Researcher: The target is the flagellar protein FlgN from an unclassified Helicobacter: MLIKFLSDAISNLEELIKISNLDMQDIKEANHDAIFQRLESKNNAILMFDRNKDLARDAMLKLSKENPNKSIEEILNPEALMLIDKMRDGLKTLREINKNYAKSVVAVYEFYNSLLENIIPSQRDGYSNKLYSKVDLLRIEA

The starting binder is this nanobody: QVQLQESGGGLVQAGGSLRLSCAASGNIFRLNSMGWYRQAPGKEREFVAAIMDNGRTYYADSVKGRFTISRDNAKNTVYLQMNSLKPEDTAVYYCASFPLRYWGQGTQVTVSS

Co-folded model of the target and the binder:
């Protein structure tokens, strides 16, 4: 039970990392349609990860209740500990990708804003709708 | 798909040593945690050891201190050095890839008294 839920959660997380790396590359190359087309798959992977993470947590809580004199580290076998460690590393990777993606969006915004200031001062108001759409693509629940 | 091929099994006397190898095909070896399971006749397959892509290692209690897992990313190969072998270590040893859990065909290890 626990090993299956952890394994499935890690598979969902690896799909999220894959999609997030493609999004990162496509924002740098201004391939916004590709990012949008992956959005449903990205949201589904998030949903499946959250479900499997919650099932794993519930399984660990059940083990803890069945072993009240032991810490969770004493209860979990080495296979489970390895999978939890792998999940932790994957979440750290995803956090770094998302942080760098946010930095890339800000850099693109500042470049175009600076370009507009050098050519036609005070034309910032017409930019907002496109920027809001890009910022929404950065949202992740991890 | 990733293909995993074990080698290095055989017959050895108790107290002896063997080194198992697992060659992985495909480009995803560097990103995967790799490990070993074993299955003795009439028993369920059991976890033996794992090594993560960052080098951290995990061992079943029954083999800790006797077995050492290692990896060579340049050769896409994971190794299991088995020392101080006991008759209860007799099993088919399987290489595995996590979390996708790709499996090799297995290699027989037999430890005689």

How does it sit?

Modeller: All structures and binding effects here are computed; no binder was made or tested. Numbering is sequential along each chain, without an antibody scheme.

The nanobody lies against target helices. Its framework residues Y37 and F47 meet target E79, with F47 also covering target P78. In CDR2, A50, M52 and Y58 rest along target L81, M82, D85 and K86, while N54 and R56 reach target D89. In CDR3, F98 lies on target M82, P99 meets target S7 and I10, and R101 pairs with target E79.

Researcher: The first step mutates the binder with R56->Y, Y58->F and F98->W. Does the modelled complex tighten or loosen?

Modeller: Binder R56 forms salt bridges with target D85 and D89, near the like-charged R88. Binder Y58 hydrogen-bonds to target D85, and F98 covers target M82. The modelled complex loosens greatly, leaving no reliable pose. Removing both polar links to target D85 may contribute.

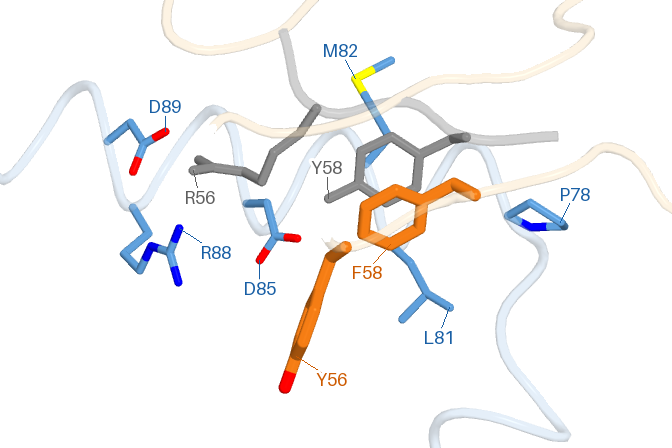
Binder Y58->F and R56->Y near target D85, R88 and D89, with old side chains gray, new ones orange and target residues blue. The close-ups each come from a single predicted structure, whose polar contacts are dashed; the description keeps to bonds found in a majority of the models.

Researcher: Do L31->T, Y58->W and Y59->F strengthen the starting binder's hold?

Modeller: Binder L31 and Y59 only graze target K86 and P78 respectively, while Y58 lies across target L81, M82 and D85. Yes, predicted binding strengthens, making this the current lead. Binder W58 keeps that packing and the hydrogen bond and reaches target I120, while T31 and F59 stay peripheral. The binder's L100 backbone gains a hydrogen bond to target S7. The larger ring may help, but its effect is not isolated.

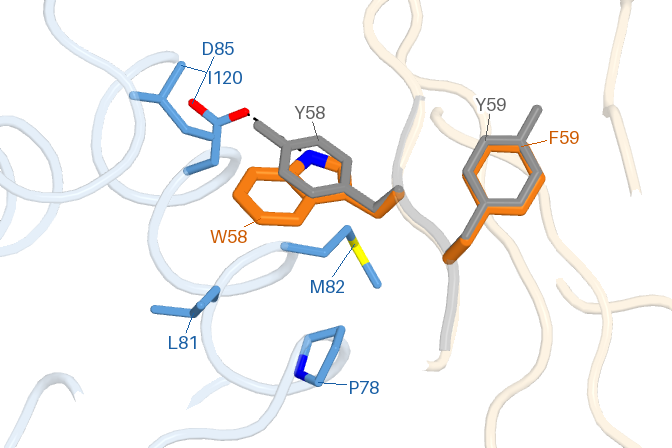
Binder Y58->W and Y59->F near target P78, D85 and I120, with the old binder laid onto the new pose.

Researcher: How would you characterise S33->Y with R56->Y?

Modeller: Binder S33 brushes target K86, and R56 pairs with target D85 and D89. The prediction is strongly unfavourable, with no dependable placement. Tyrosine cannot replace arginine's charge beside those acids, which may be part of the cost.

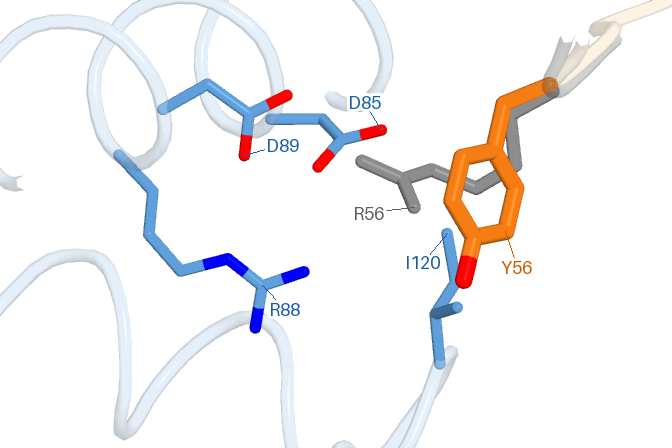
Binder R56->Y near target D85, R88 and D89, with the variant laid onto the earlier pose.

Researcher: Do W58->P, F59->M and F98->Y tighten or loosen the complex?

Modeller: Binder W58 covers target L81, M82, D85 and I120, F59 skims target P78, and F98 meets target M82 and K86. The computed complex is much looser, and its geometry is uncertain. Proline lacks the aromatic surface and could distort the backbone.

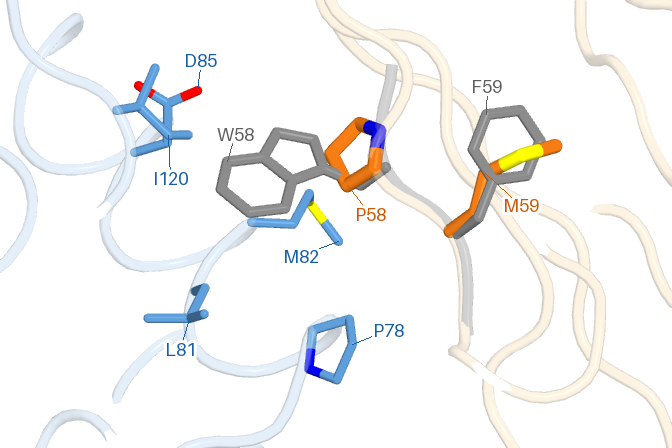
Binder W58->P and F59->M near target P78, M82 and D85, with the variant overlaid on the earlier pose.

Researcher: Does the binder hold better with S33->G and R101->E?

Modeller: Binder S33 grazes target K86, and R101 now hydrogen-bonds to target S11. No, predicted binding is far weaker, and no trustworthy pose emerges. Glutamate might be repelled by target E14 or E79, and glycine might make the loop too flexible.

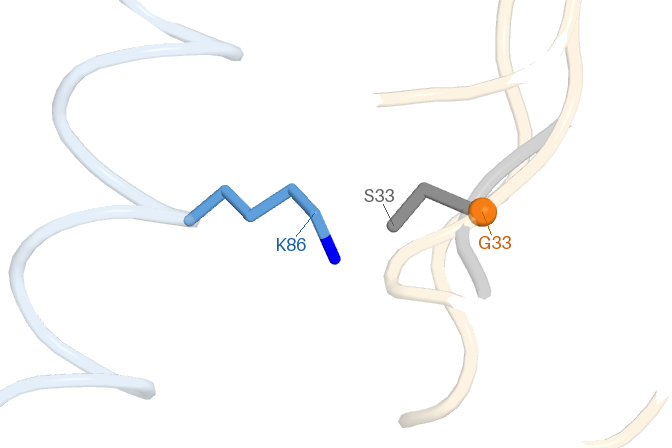
Binder S33->G near target K86, with the variant placed on the earlier pose.

Researcher: What is the effect of M52->R, W58->Y and F59->Y?

Modeller: Binder M52 rests on target M82, D85 and K86, W58 spans the patch around target L81 and I120, and F59 brushes target P78. Predicted binding suffers. Binder R52 gains salt bridges to target D85 and D89, but Y58 keeps only its packing on target M82 and its bond to D85. The backbone bond to target S7 also disappears. These losses may outweigh the new charge pairs.

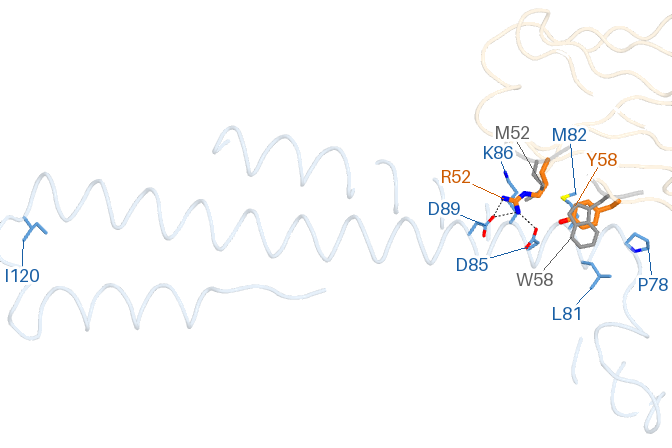
Binder W58->Y and M52->R beside target M82, D85, K86 and D89.

Researcher: Is the complex tighter or looser with L100->R and R101->K?

Modeller: Binder L100 bonds through its backbone to target S7, and R101 bonds to target S11. Neither; predicted binding is about the same, so the current lead stays. Binder R100 just reaches target E79, K101 has no lasting contact, and M52 leaves target M82. Neither original side chain seems essential.

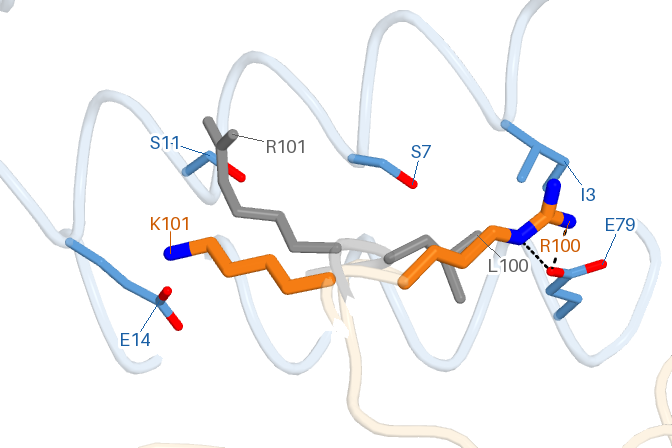
Binder L100->R and R101->K near target S7, S11 and E79.

Researcher: Do R30->S, W58->Y and R101->I strengthen the hold?

Modeller: Binder R30 has no steady partner, W58 covers target L81, M82, D85 and I120, and R101 bonds to target S11. Yes, computed binding strengthens, and this becomes the current lead. Binder Y58 keeps the tryptophan's contacts except target I120, S30 stays clear, and I101 only skims target S11. The contacts do not explain the gain.

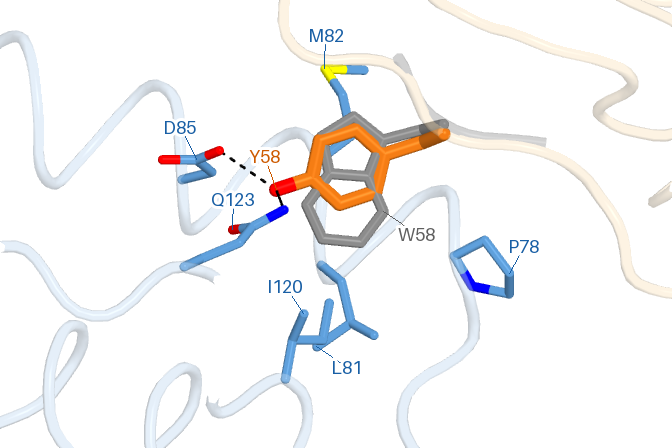
Binder W58->Y beside target L81, M82, D85 and I120.

Researcher: How do S33->D, F98->L and L100->F affect binding?

Modeller: Binder S33 now hydrogen-bonds to target K86, F98 lies on target M82, and L100 bonds to target S7. The predicted effect is very unfavourable. Binder D33 forms a salt bridge with target K86, L98 still meets target M82, and F100 settles on target I10, S11 and E14. However, binder P99 loses target S11, and M52 loses target D85. Rearranged packing may cost more than the new contacts return.

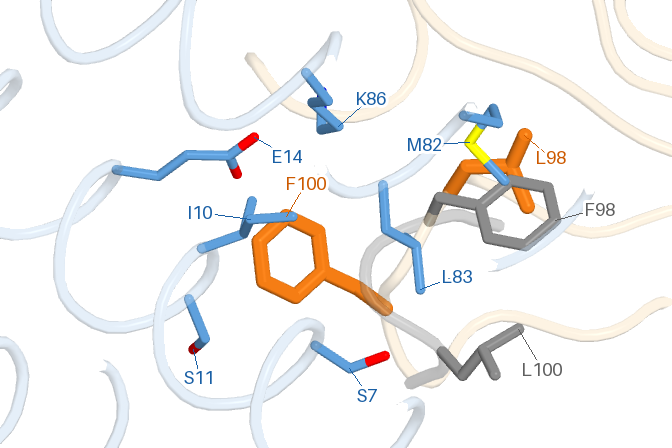
Binder L100->F and F98->L near target I10, S11, E14 and M82.

Researcher: Do F59->M and F98->W tighten or loosen things?

Modeller: Binder F59 grazes target P78, and F98 rests on target M82. The modelled complex loosens. Binder M59 remains marginal, and W98 spreads over target M82, L83 and K86. Meanwhile, binder P99 loses target S7 and I10, and L100 loses its backbone bond. The bulkier ring may displace the rest of CDR3.

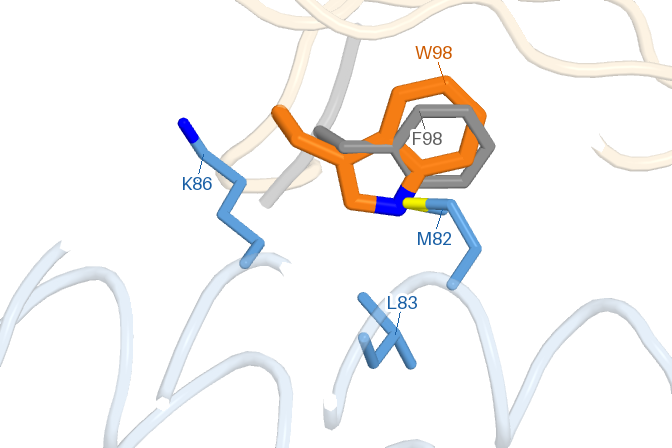
Binder F98->W beside target M82, L83 and K86.

Researcher: Does S33->D with M52->R give a stronger hold?

Modeller: Binder S33 bonds to target K86, and M52 lies against target D85 and K86. Yes, predicted binding is stronger, and both mutations join the current lead. Binder D33 forms a salt bridge with target K86, while R52 bridges target D85 and D89 and rests on M82 and K86. Binder N54 and R56 give up their links to target D89, and Y58 loses packing on target D85. Matching the target's adjacent opposite charges plausibly pays for that. Each mutation also appears in an earlier losing combination, so context seems important.

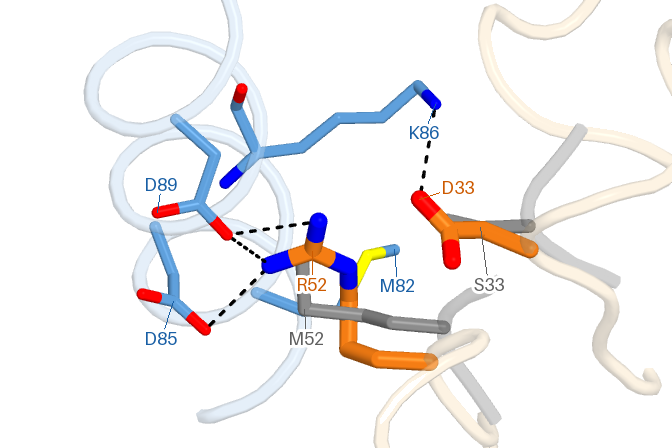
Binder M52->R and S33->D beside target M82, D85, K86 and D89.

Researcher: Characterise the effect of P99->Y, L100->S and I101->Y.

Modeller: Binder P99 sits against target S7, I10, S11 and E14, L100 bonds to target S7, and I101 brushes target S11. Predicted binding suffers badly, with no clear docking position. Proline's compact, rigid ring may be what fits the loop to this helix.

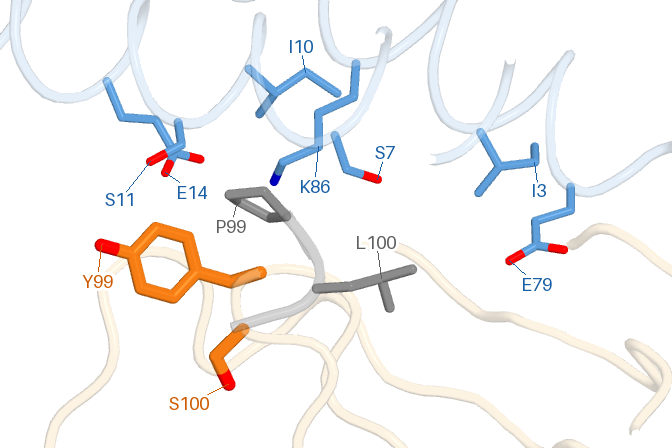
Binder P99->Y and L100->S near target S7, I10, S11 and E14.

Researcher: With Y58->I, F59->Y and F98->Q, is the complex tighter or looser?

Modeller: Binder Y58 covers target L81 and M82 and bonds to D85, F59 skims target P78, and F98 contacts target M82, L83 and K86. It is far looser in the model, and the new contacts cannot be assigned. Removing two aromatic rings from around target M82 is a likely cause.

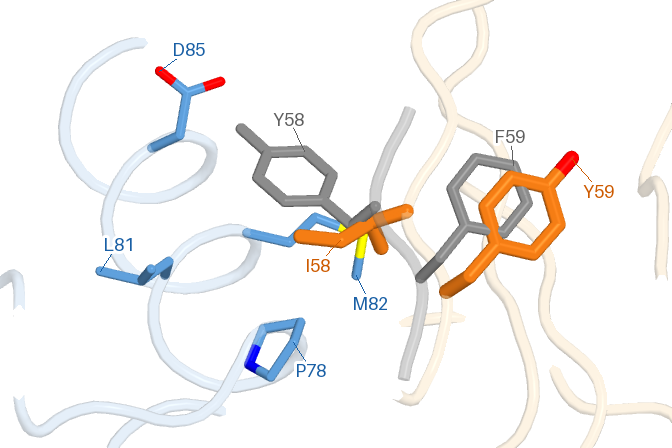
Binder Y58->I and F59->Y near target P78, L81, M82 and D85.

Researcher: Do R52->K, P99->M and L100->F strengthen binding?

Modeller: Binder R52 bridges target D85 and D89, while P99 and L100 engage the helix carrying target S7. No, expected binding is much weaker, and the pose is unresolved. Lysine keeps the charge but may span two acids less well than arginine, though the CDR3 mutations could equally be responsible.

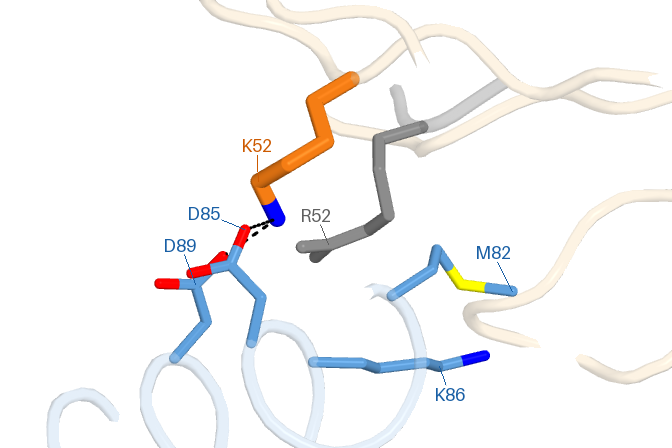
Binder R52->K near target M82, D85, K86 and D89.

Researcher: What effect do T31->L, D33->A and F59->Y have?

Modeller: Binder T31 has no persistent contact, D33 pairs with target K86, and F59 grazes target P78. The prediction is sharply unfavourable. Binder A33 meets target M82 instead, L31 and Y59 make only glancing contacts, and F98 loses target K86. The missing salt bridge is a plausible reason.

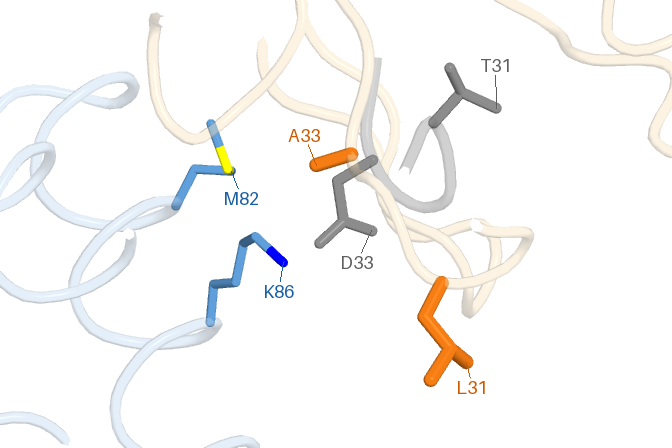
Binder D33->A and T31->L near target M82 and K86.

Researcher: Do D33->N and I101->F tighten or loosen the complex?

Modeller: Binder D33 pairs with target K86, and I101 lightly touches target S11. The computed complex loosens greatly. Binder N33 only brushes target K86, and F101 skims target S7. Binder D53 picks up target K86, but F98 loses target L83 and K86, and P99 loses target S11. Asparagine resembles aspartate without the charge, suggesting that charge matters here, although it does not change alone.

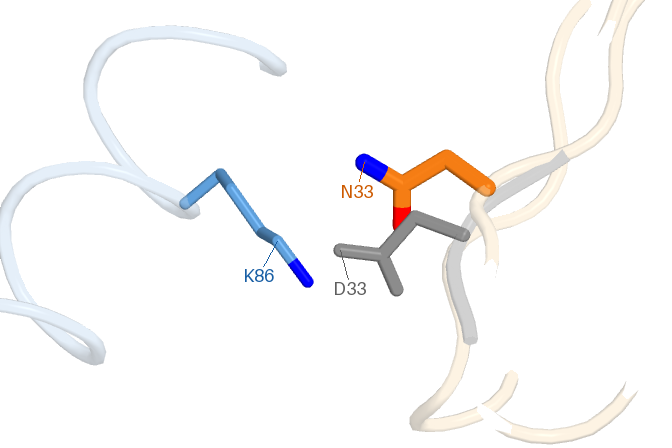
Binder D33->N beside target K86.

Researcher: Is the hold stronger with Y58->R, F98->L and P99->M?

Modeller: Binder Y58 and F98 both lie on target M82, and P99 meets target S7, I10, S11 and E14. No, predicted binding falls steeply, without a credible pose. Replacing these rings probably disturbs packing on both patches.

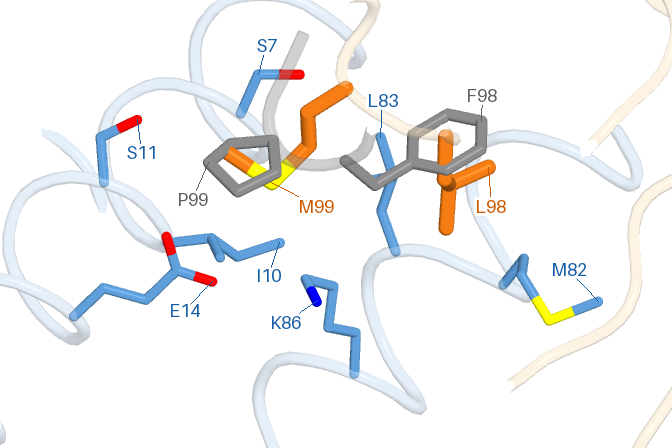
Binder P99->M and F98->L near target S7, I10, M82 and L83.

Researcher: How would you describe the effect of A50->P and R56->D?

Modeller: Binder A50 rests on target M82, and R56 pairs with target D85 near R88. It is highly unfavourable in the prediction, and the binder's placement is uncertain. Aspartate could repel target D85, and proline could disrupt the binder's strand.

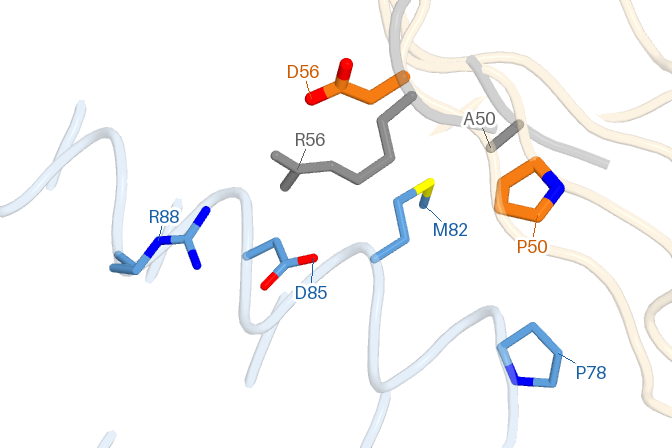
Binder A50->P and R56->D near target M82, D85 and R88.

Researcher: Which design comes out best overall?

Modeller: It is the current lead, carrying R30->S, L31->T, S33->D, M52->R, Y59->F and R101->I: QVQLQESGGGLVQAGGSLRLSCAASGNIFSTNDMGWYRQAPGKEREFVAAIRDNGRTYFADSVKGRFTISRDNAKNTVYLQMNSLKPEDTAVYYCASFPLIYWGQGTQVTVSS

Its predicted binding is far better than the starting design's, with moderate confidence in the interface.

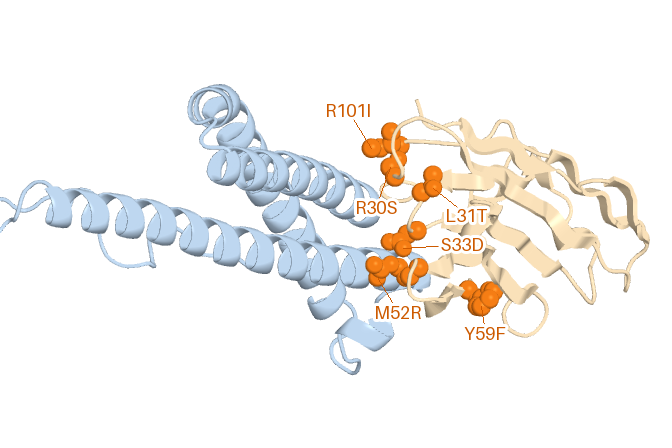
The whole final complex, with the target pale blue, the binder pale orange and side chains that differ from the start as orange spheres.

Researcher: What does this target want from a binder?

Modeller: The predictions favour complementary charges: an acid at binder position 33 for target K86, arginine at 52 for target D85 and D89, and arginine at 56 for target D85. Around target M82, they favour a small binder A50, phenylalanine at 98, and an aromatic hydrogen-bond donor at 58, either tyrosine or tryptophan. Binder P99 and the L100 backbone hold the helix carrying target S7, while the unvaried framework residues Y37 and F47 cover target P78 and E79.

They disfavour combinations that remove those charges, put proline at binder position 50 or 58, or replace binder F98 or P99, even when new contacts appear. Since every step changes several residues, each single-position preference remains an inference.